# Shaping a nanobody against an antibiotic biosynthesis monooxygenase

The target, an antibiotic biosynthesis monooxygenase from a Hydrogenedentes bacterium: MISVIAKIPLQEGKADEFTEAFKEVAKGVATEEGNFLYSLNFSKKEPDLAVIMERYQDKEALGVHSESDHYKAFGPRIKDLVAGPPEVVIMKEIIVA

The starting nanobody: QVQLVESGGGSVQAGGSLRLSCAASGSISNLLTVGWFRQAPGKEREGVAALSRFFGFRYYADSVKGRFTVSLDNAKNTVYLQMNSLKPEDTALYYCAASYLEEDTNGNLFSIDYWGQGTQVTVSA

Here is the predicted structure of the unmutated complex.
């Protein structure tokens, strides 16, 4: 199992627009049999930092996600909302309760 | 293991151009993101430009938009920052940082981050 955290700094006041773009890609991700989590999160202390949490069955499932039409459409919708370099951390899941 | 080595820094007059290089010791085919960061004396480090293969776009800070361009040369395993219309405010230590998708001997996938040592850019009025 693979966990992914993506941290995307947004321009001030762009969180709602980002959320609309995320709703669309999330509809597509819901069709991916190998995805087990795809959530968008904001904290109160960092209201302009979008955090996406993702879980995939394996390498093949992550590949299906990355090559999907719905995911390829996501980047263009968010590219003008970003206020800093996106960060992505890909990890092995060791223990899941 | 990847090592990142920056080059191409130096001194230039305002309005000039420089091209920074970030040479990777191995293939950049598994590159997820690469970013150029800078730090002027007494200031916090800031992200200047980035190329995200993961999201499929390039990012530029407002202060450099239209003047700087990030690019890749897969054949040379090198990332570039073309800096045009340089201003004294661009004076800083510039570094590249890259995140790679790697697979261990057991087939597990990880992202691993690497940082260069930095190259100085000085822009005189």
């Amino acid at each position: 199992m693979i966990s992914v955290i993506a941290k995307i700094p947004l321009q001030e006041g762009k969180a709602d627009e980002f959320t609309e773009a995320f709703k669309e890609v999330a509809k597509g991700v819901a069709t991916e049999e190998g995805n087990f989590l795809y959530s968008l999160n904001f904290s109160k202390k960092e209201p302009d930092l979008a955090v996406i949490m993702e879980r995939y069955q394996d390498k093949e499932a992550l590949g299906v996600h990355s090559e999907s039409d719905h995911y390829k459409a996501f980047g263009p919708r968010i590219k003008d909302l970003v206020a800093g370099p996106p960060e992505v951390v890909i990890m092995k899941e060791i223990i899941v309760a | 293991q990847v090592q990142l080595v920056e080059s191409g820094g130096g001194s230039v007059q305002a309005g000039g151009s420089l091209r920074l290089s970030c040479a990777a010791s191995g293939s950049i085919s598994n590159l997820l993101t690469v970013g150029w960061f800078r730090q002027a004396p007494g200031k916090e480090r800031e992200g200047v430009a980035a190329l995200s293969r993961f999201f499929g776009f390039r990012y530029y800070a407002d202060s450099v938009k239209g003047r700087f361009t990030v690019s890749l040369d897969n054949a040379k395993n090198t990332v570039y920052l073309q800096m045009n219309s340089l201003k004294p405010e661009d004076t800083a230590l510039y570094y590249c940082a890259a995140s790679y998708l790697e697979e261990d001997t057991n087939g597990n996938l990880f992202s691993i981050d690497y940082w260069g040592q930095g190259t100085q850019v000085t822009v005189s009025a």

The site centres on the target's V82–P86 loop and the following strand, V88–K92. The nanobody's CDR2 covers the loop and nearby helical residues, while CDR3 meets the strand and reaches target I2 and K59. Numbering is sequential along each chain, with no antibody scheme.

Every structure here, and every gain, loss or neutral effect, is a computational estimate rather than a measurement. Each variant is made from, and compared with, the best design so far, called the template. Swaps are always in the nanobody.

## 1. F57E and F110L

Problem: What happens when F57E in CDR2 is combined with F110L in CDR3?

Solution: The pair is predicted to weaken binding sharply, and neither swap is kept. In the template, F57 lies against target G75, I78, K79, V82 and P86, while binder F110 meets target K92. The variant cannot be placed reliably on the target. A charge on the largely nonpolar patch is a plausible cause, but this variant cannot separate the swaps.

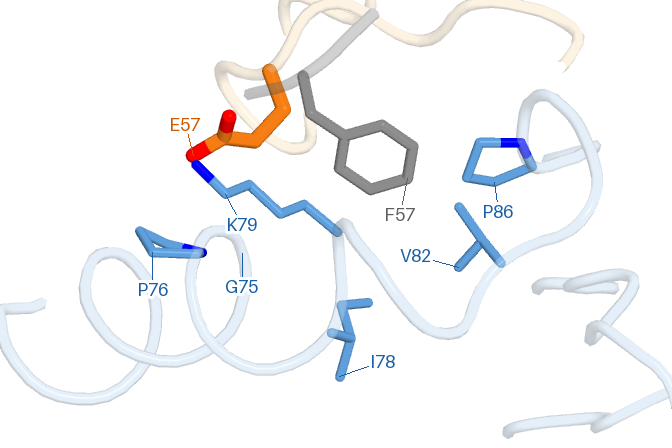
F57E near target G75, I78, K79, V82 and P86, with the old side chain gray, the new one orange and target residues blue. Each close-up shows one of several predicted models, with close polar atoms joined by dashes; the text goes by what most predictions agree on, which may be fewer bonds.

## 2. Y59S

Problem: Y59S keeps a hydroxyl in CDR2 but removes a ring. How does binding respond?

Solution: By the model, the variant is far less likely to bind, so Y59 stays. The tyrosine spans target V82 through P85 and hydrogen-bonds to the A83 backbone, whereas serine reaches only V82. Binder L32 also leaves target I90. New hydrogen bonds, from binder A61 and D62 to target A83 and Q11 respectively, apparently cannot replace the ring's broad coverage.

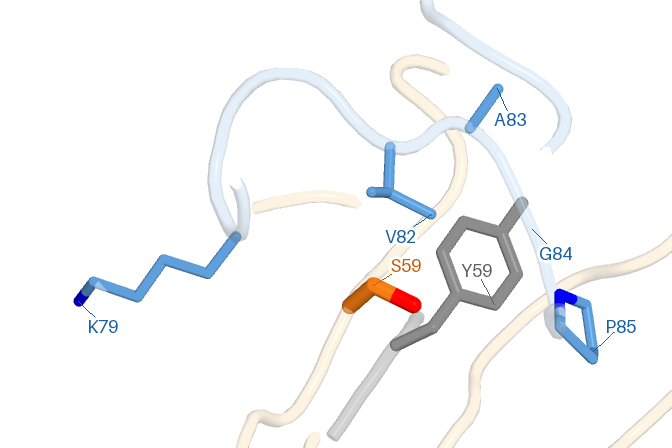
Y59S beside target V82, A83, G84 and P85.

## 3. L109A

Problem: What does shortening a CDR3 side chain with L109A do?

Solution: It is predicted to weaken binding, and the template stands. Leucine touches target I2 and K59, while alanine keeps only K59. Elsewhere, binder L101 gains target K59 and binder A50 loses target P85. The cost could come from the missing I2 contact or from these wider shifts.

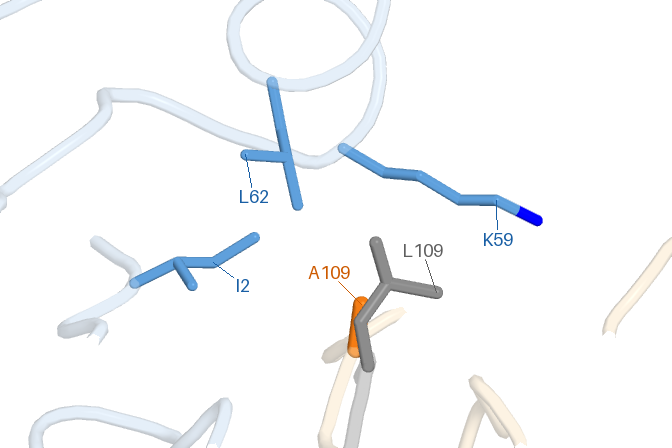
L109A with target I2, K59 and L62.

## 4. L109M and F110Y

Problem: How do the neighbouring CDR3 swaps L109M and F110Y fare together?

Solution: Binding becomes much less likely in the model, and both are dropped. The original residues rest against target I2, K59 and K92, but the variant has no dependable bound arrangement to compare. Methionine adds flexibility and tyrosine adds a hydroxyl; either or both could be responsible.

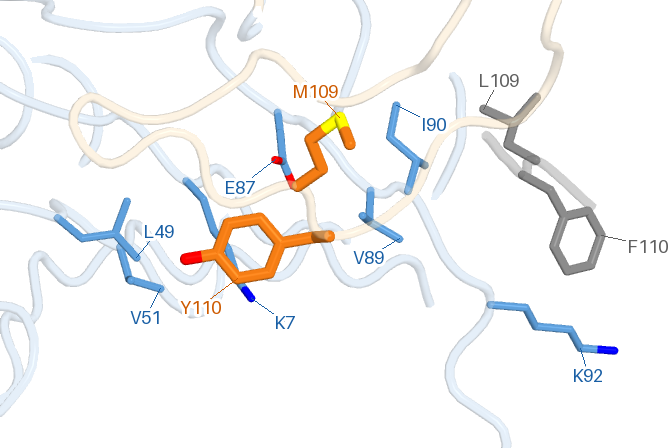
L109M and F110Y, laid onto the template's pose, with target residues including V89, I90 and K92.

## 5. E102L

Problem: E102L trades a charge in CDR3 for a hydrocarbon side chain. What follows?

Solution: The swap is predicted to weaken binding greatly, so E102 remains. The glutamate has no lasting contact with the target, yet the variant's placement becomes uncertain. Contacts do not explain this, though an effect on CDR3's shape is possible.

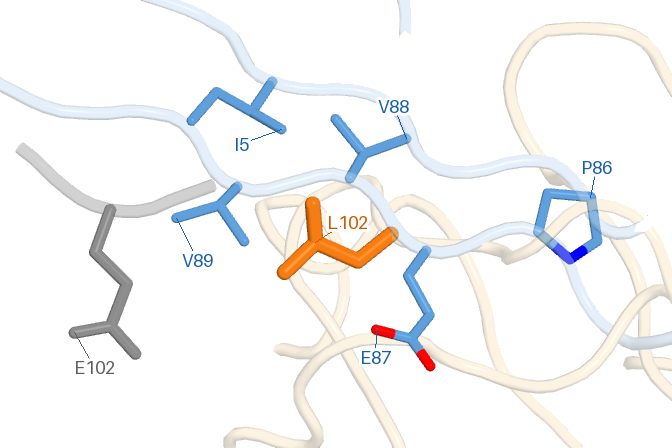
E102L, laid onto the template's pose, with target I5 and P86 through V89.

## 6. F55L

Problem: What is the effect of going from aromatic to aliphatic with F55L in CDR2?

Solution: The model makes this variant less likely to bind, and F55 is retained. The ring sits among target A6, I8, P86 and V88, and leucine exchanges A6 for Y71. Binder F54 gains target L62, while binder A50 loses target P85. A broad, flat ring may fill this hydrophobic space better than a branched chain.

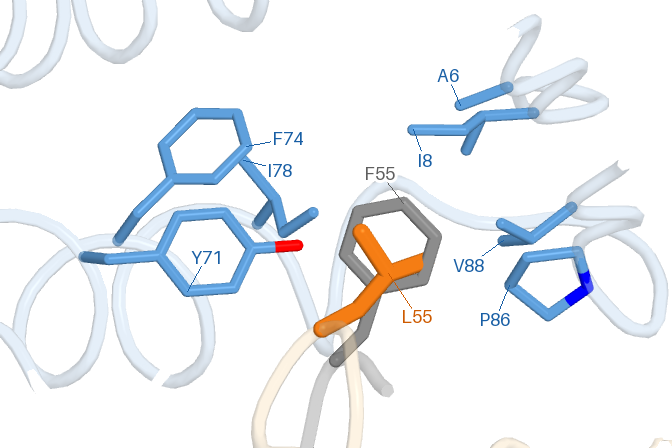
F55L among target A6, I8, Y71, P86 and V88.

## 7. F57E

Problem: What does F57E do on its own?

Solution: Alone, it is predicted to weaken binding severely, and it is discarded. Again no reliable complex emerges. This swap suffices for a loss like that of variant 1, although F110L's own effect remains unknown. Even with target K79 nearby, covering I78 and V82 with a carboxylate probably costs too much in lost hydration.

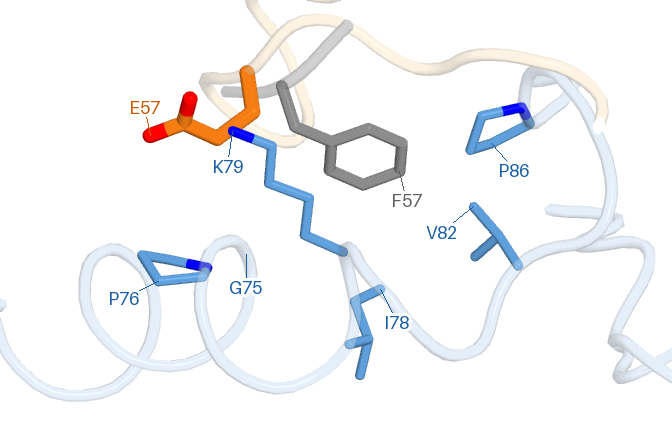
F57E facing target G75, I78, K79, V82 and P86.

## 8. T33Q and S52I

Problem: What comes of pairing T33Q in CDR1 with S52I in CDR2?

Solution: Together they are predicted to strengthen binding, and the variant becomes the template. T33 only grazes target P86, and binder S52 has no stable partner. Now the longer glutamine hydrogen-bonds to the target's P86 backbone, and isoleucine rests on the P85 and P86 rings.

Binder F55 gains target I78 and loses V88, while binder L32 and A50 lose target I90 and P85 respectively. A polar group for the backbone and a nonpolar one for the rings seem to suit this loop, but neither swap can be credited alone.

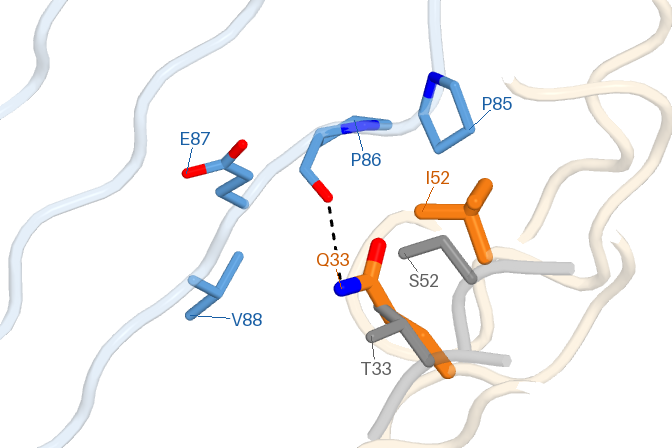
S52I and T33Q beside target P85, P86, E87 and V88.

## 9. S99L

Problem: S99L puts a larger, nonpolar residue into CDR3. Does the prediction move?

Solution: Yes, the model finds the variant more likely to bind, and S99L joins the template. Serine merely brushes target V88, whereas leucine settles against it, plausibly a better hydrophobic match. Binder A50 also takes over from I52 in touching target P85.

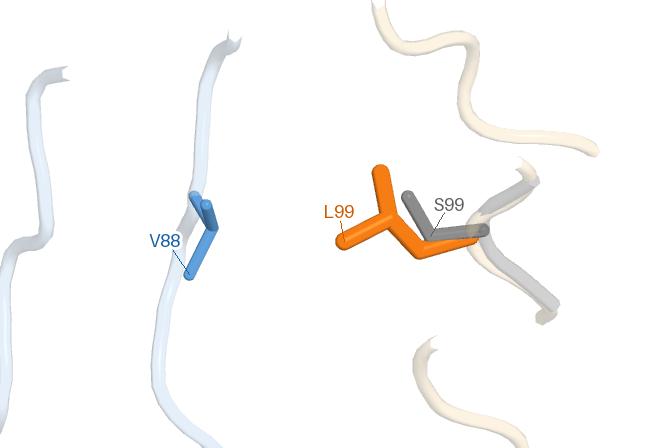
S99L next to target V88.

## 10. F55I and L99V

Problem: F55I and L99V both introduce side chains that branch near the backbone. What is the result?

Solution: Predicted binding weakens drastically, so the template is unchanged. There, F55 nestles among target I8, Y71, F74, I78 and P86, and binder L99 meets target V88. The smaller replacements may fall short of these partners, but the variant's position is too uncertain to tell, and the blame cannot be divided.

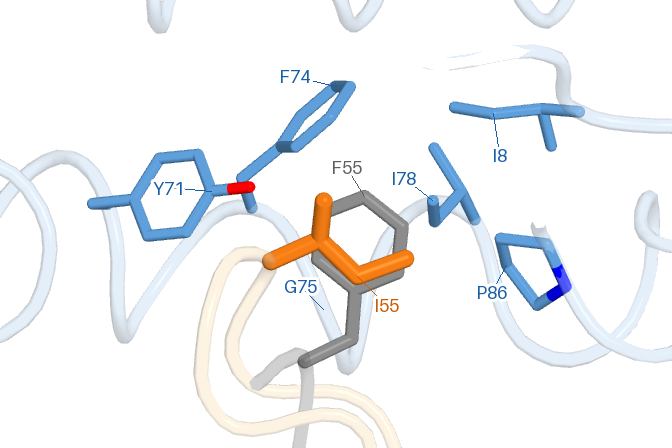
F55I among target I8, Y71, F74, I78 and P86.

## 11. L109A

Problem: How does L109A behave on the present template?

Solution: This time predicted binding is about the same, and the swap is not adopted. Alanine again loses target I2 and keeps K59, but nothing shifts elsewhere. The I2 contact alone is therefore unlikely to explain variant 3, and the swap's effect seems to depend on the surrounding design.

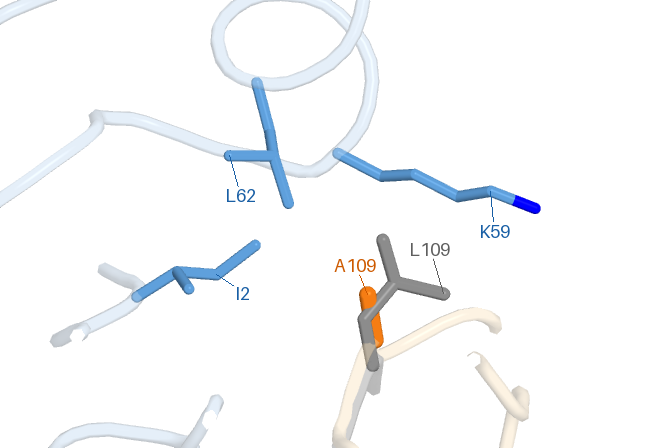
L109A near target I2, K59 and L62.

## 12. L109F

Problem: What about a larger residue at the same position, L109F?

Solution: This variant is less likely to bind, by the model, and leucine stays. Phenylalanine still touches target I2 and K59, but the salt bridge from binder E103 to target K59 disappears. The ring may disturb that charge pair while finding no new partner itself.

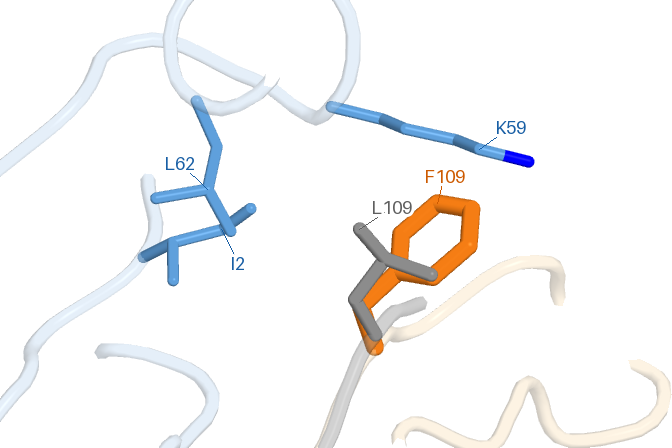
L109F near target I2, K59 and L62.

## 13. L101G

Problem: What happens when L101G removes a CDR3 side chain entirely?

Solution: The modelled likelihood of binding hardly changes, and the template keeps L101. Glycine gives up leucine's contact with target I90, while binder E103 adds packing against target K59. Either the leucine contributes little or the two changes offset each other.

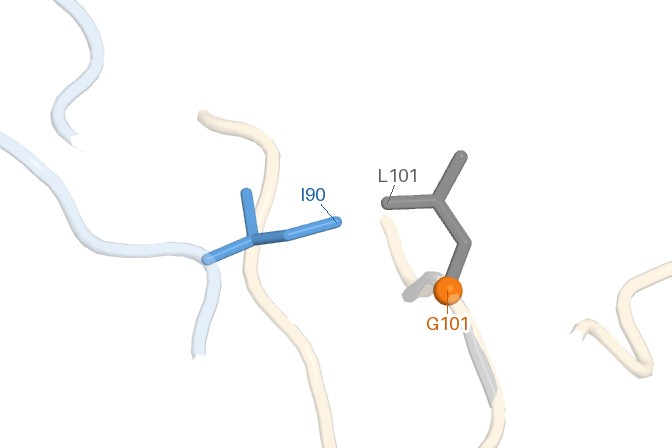
L101G beside target I90.

## 14. F54L

Problem: How does another CDR2 phenylalanine respond to leucine, in F54L?

Solution: The predicted effect is neutral, and F54 stays. Leucine preserves the backbone hydrogen bond to target Y71 and the contact with V88, but loses P86. Binder I52 regains target P85. A bond made through the backbone needs no ring, which may explain the tolerance.

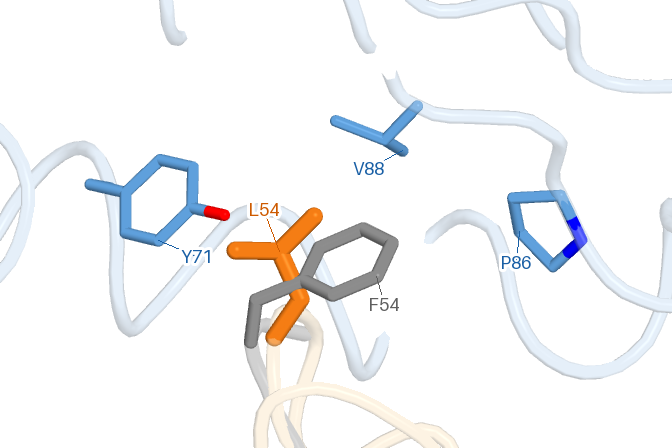
F54L with target Y71, P86 and V88.

## 15. R58T

Problem: R58T replaces a long, charged CDR2 residue with a short, neutral one. What does that do?

Solution: It is predicted to strengthen binding, and it enters the template. Neither residue holds a contact with the target. Farther away, binder S111 gains a hydrogen bond to the backbone of target V88, while binder L99 loses its contact with that valine. The benefit looks indirect, and the contacts do not establish its cause.

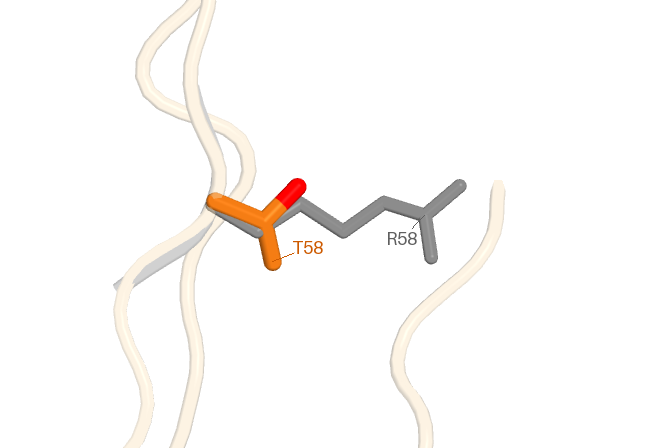
R58T, with no target residue close enough to be drawn.

## 16. F57M

Problem: How does a flexible, nonpolar side chain perform in F57M?

Solution: Binding is predicted to weaken, so the swap is set aside. Phenylalanine covers target G75, I78, K79 and V82, whereas methionine holds only K79 and V82. Being hydrophobic is apparently insufficient without the shape to lie along this helix.

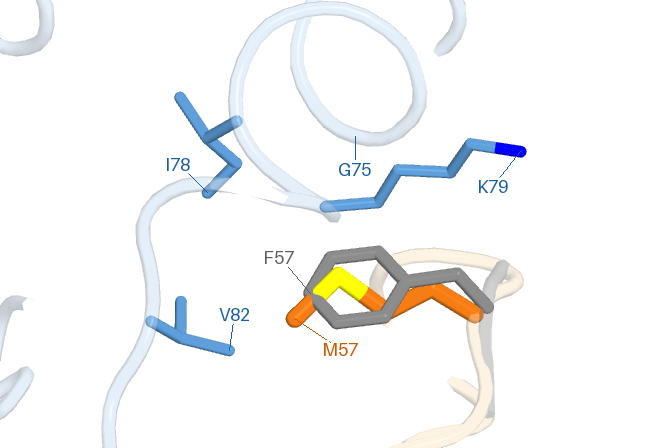
F57M against target G75, I78, K79 and V82.

## 17. F54M

Problem: And what does the same replacement do in F54M?

Solution: By the model, the variant is about as likely to bind as the template, which is retained. Methionine keeps the backbone hydrogen bond to target Y71 and touches P86 and V88. Binder I52 gains target P85 as binder F55 loses target I78. Together with F54L, this suggests that position 54 accepts various sizeable nonpolar residues.

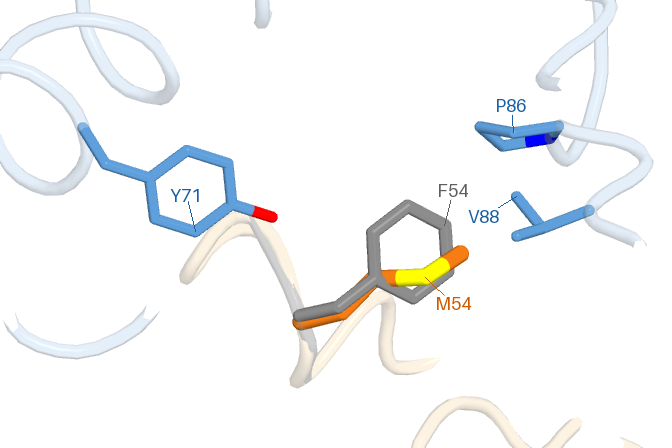
F54M with target Y71, P86 and V88.

## 18. I52T

Problem: I52T keeps a branched side chain but makes it smaller and polar. What is the outcome?

Solution: The model rates binding far less likely, and I52 stays. Isoleucine presses against target P86, which threonine only skims. Binder F55 loses target Y71 and I78, and binder F110 loses target K92, although binder F57 gains target P86. Nonpolar bulk here may help seat the wider interface in this template.

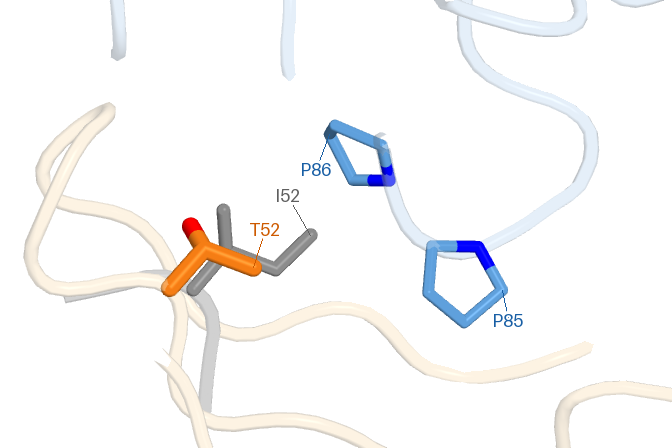
I52T beside target P85 and P86.

## 19. F57W

Problem: What does a larger aromatic ring bring in F57W?

Solution: The swap is predicted to weaken binding and is not kept. Tryptophan retains target K79 and V82 but loses G75 and I78. Binder F55 shifts from target I8 and P86 to G75, and binder F110 leaves target K92. The extra bulk seems to displace its neighbour, so phenylalanine appears the best fit among the residues tried.

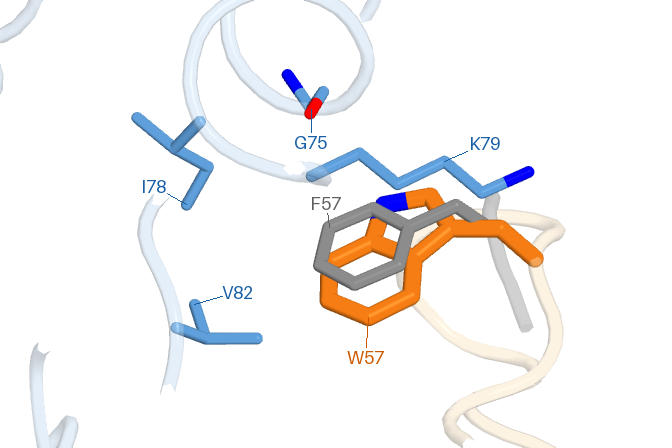
F57W against target G75, I78, K79 and V82.

## What this target wants

The best design carries T33Q, S52I, R58T and S99L. By the model, it is far more likely to bind than the starting nanobody, and its interface is predicted with confidence.

Its sequence: QVQLVESGGGSVQAGGSLRLSCAASGSISNLLQVGWFRQAPGKEREGVAALIRFFGFTYYADSVKGRFTVSLDNAKNTVYLQMNSLKPEDTALYYCAALYLEEDTNGNLFSIDYWGQGTQVTVSA

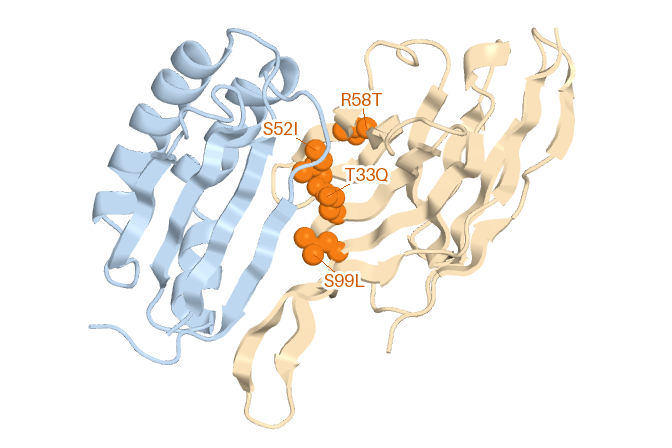
The final complex, with the target pale blue, the nanobody pale orange and the side chains that differ from the start as orange spheres.

The predictions favor an aromatic core in CDR2. Phenylalanine at binder position 55 fits among target I8, Y71, F74, I78 and P86. Another at 57 lies along target G75, I78, K79 and V82, and tyrosine at 59 spans the target's V82–P85 stretch. Around target P86, they favor nonpolar isoleucine at 52 together with hydrogen-bonding glutamine at 33. Position 54 is more permissive, accepting phenylalanine, leucine or methionine.

In CDR3, the favored arrangement has S111 hydrogen-bonded to the backbone of target V88 and I90, and binder E103 paired with target K59. Leucine is preferred to serine at 99 when introduced, though its contact does not persist, and the side chain at 101 appears dispensable.

The predictions argue against glutamate, methionine or tryptophan at 57, removing the ring at 55 or 59, threonine at 52 and phenylalanine at 109. They also favor threonine over arginine at 58 and glutamate over leucine at 102, so positions without a lasting target contact deserve attention too.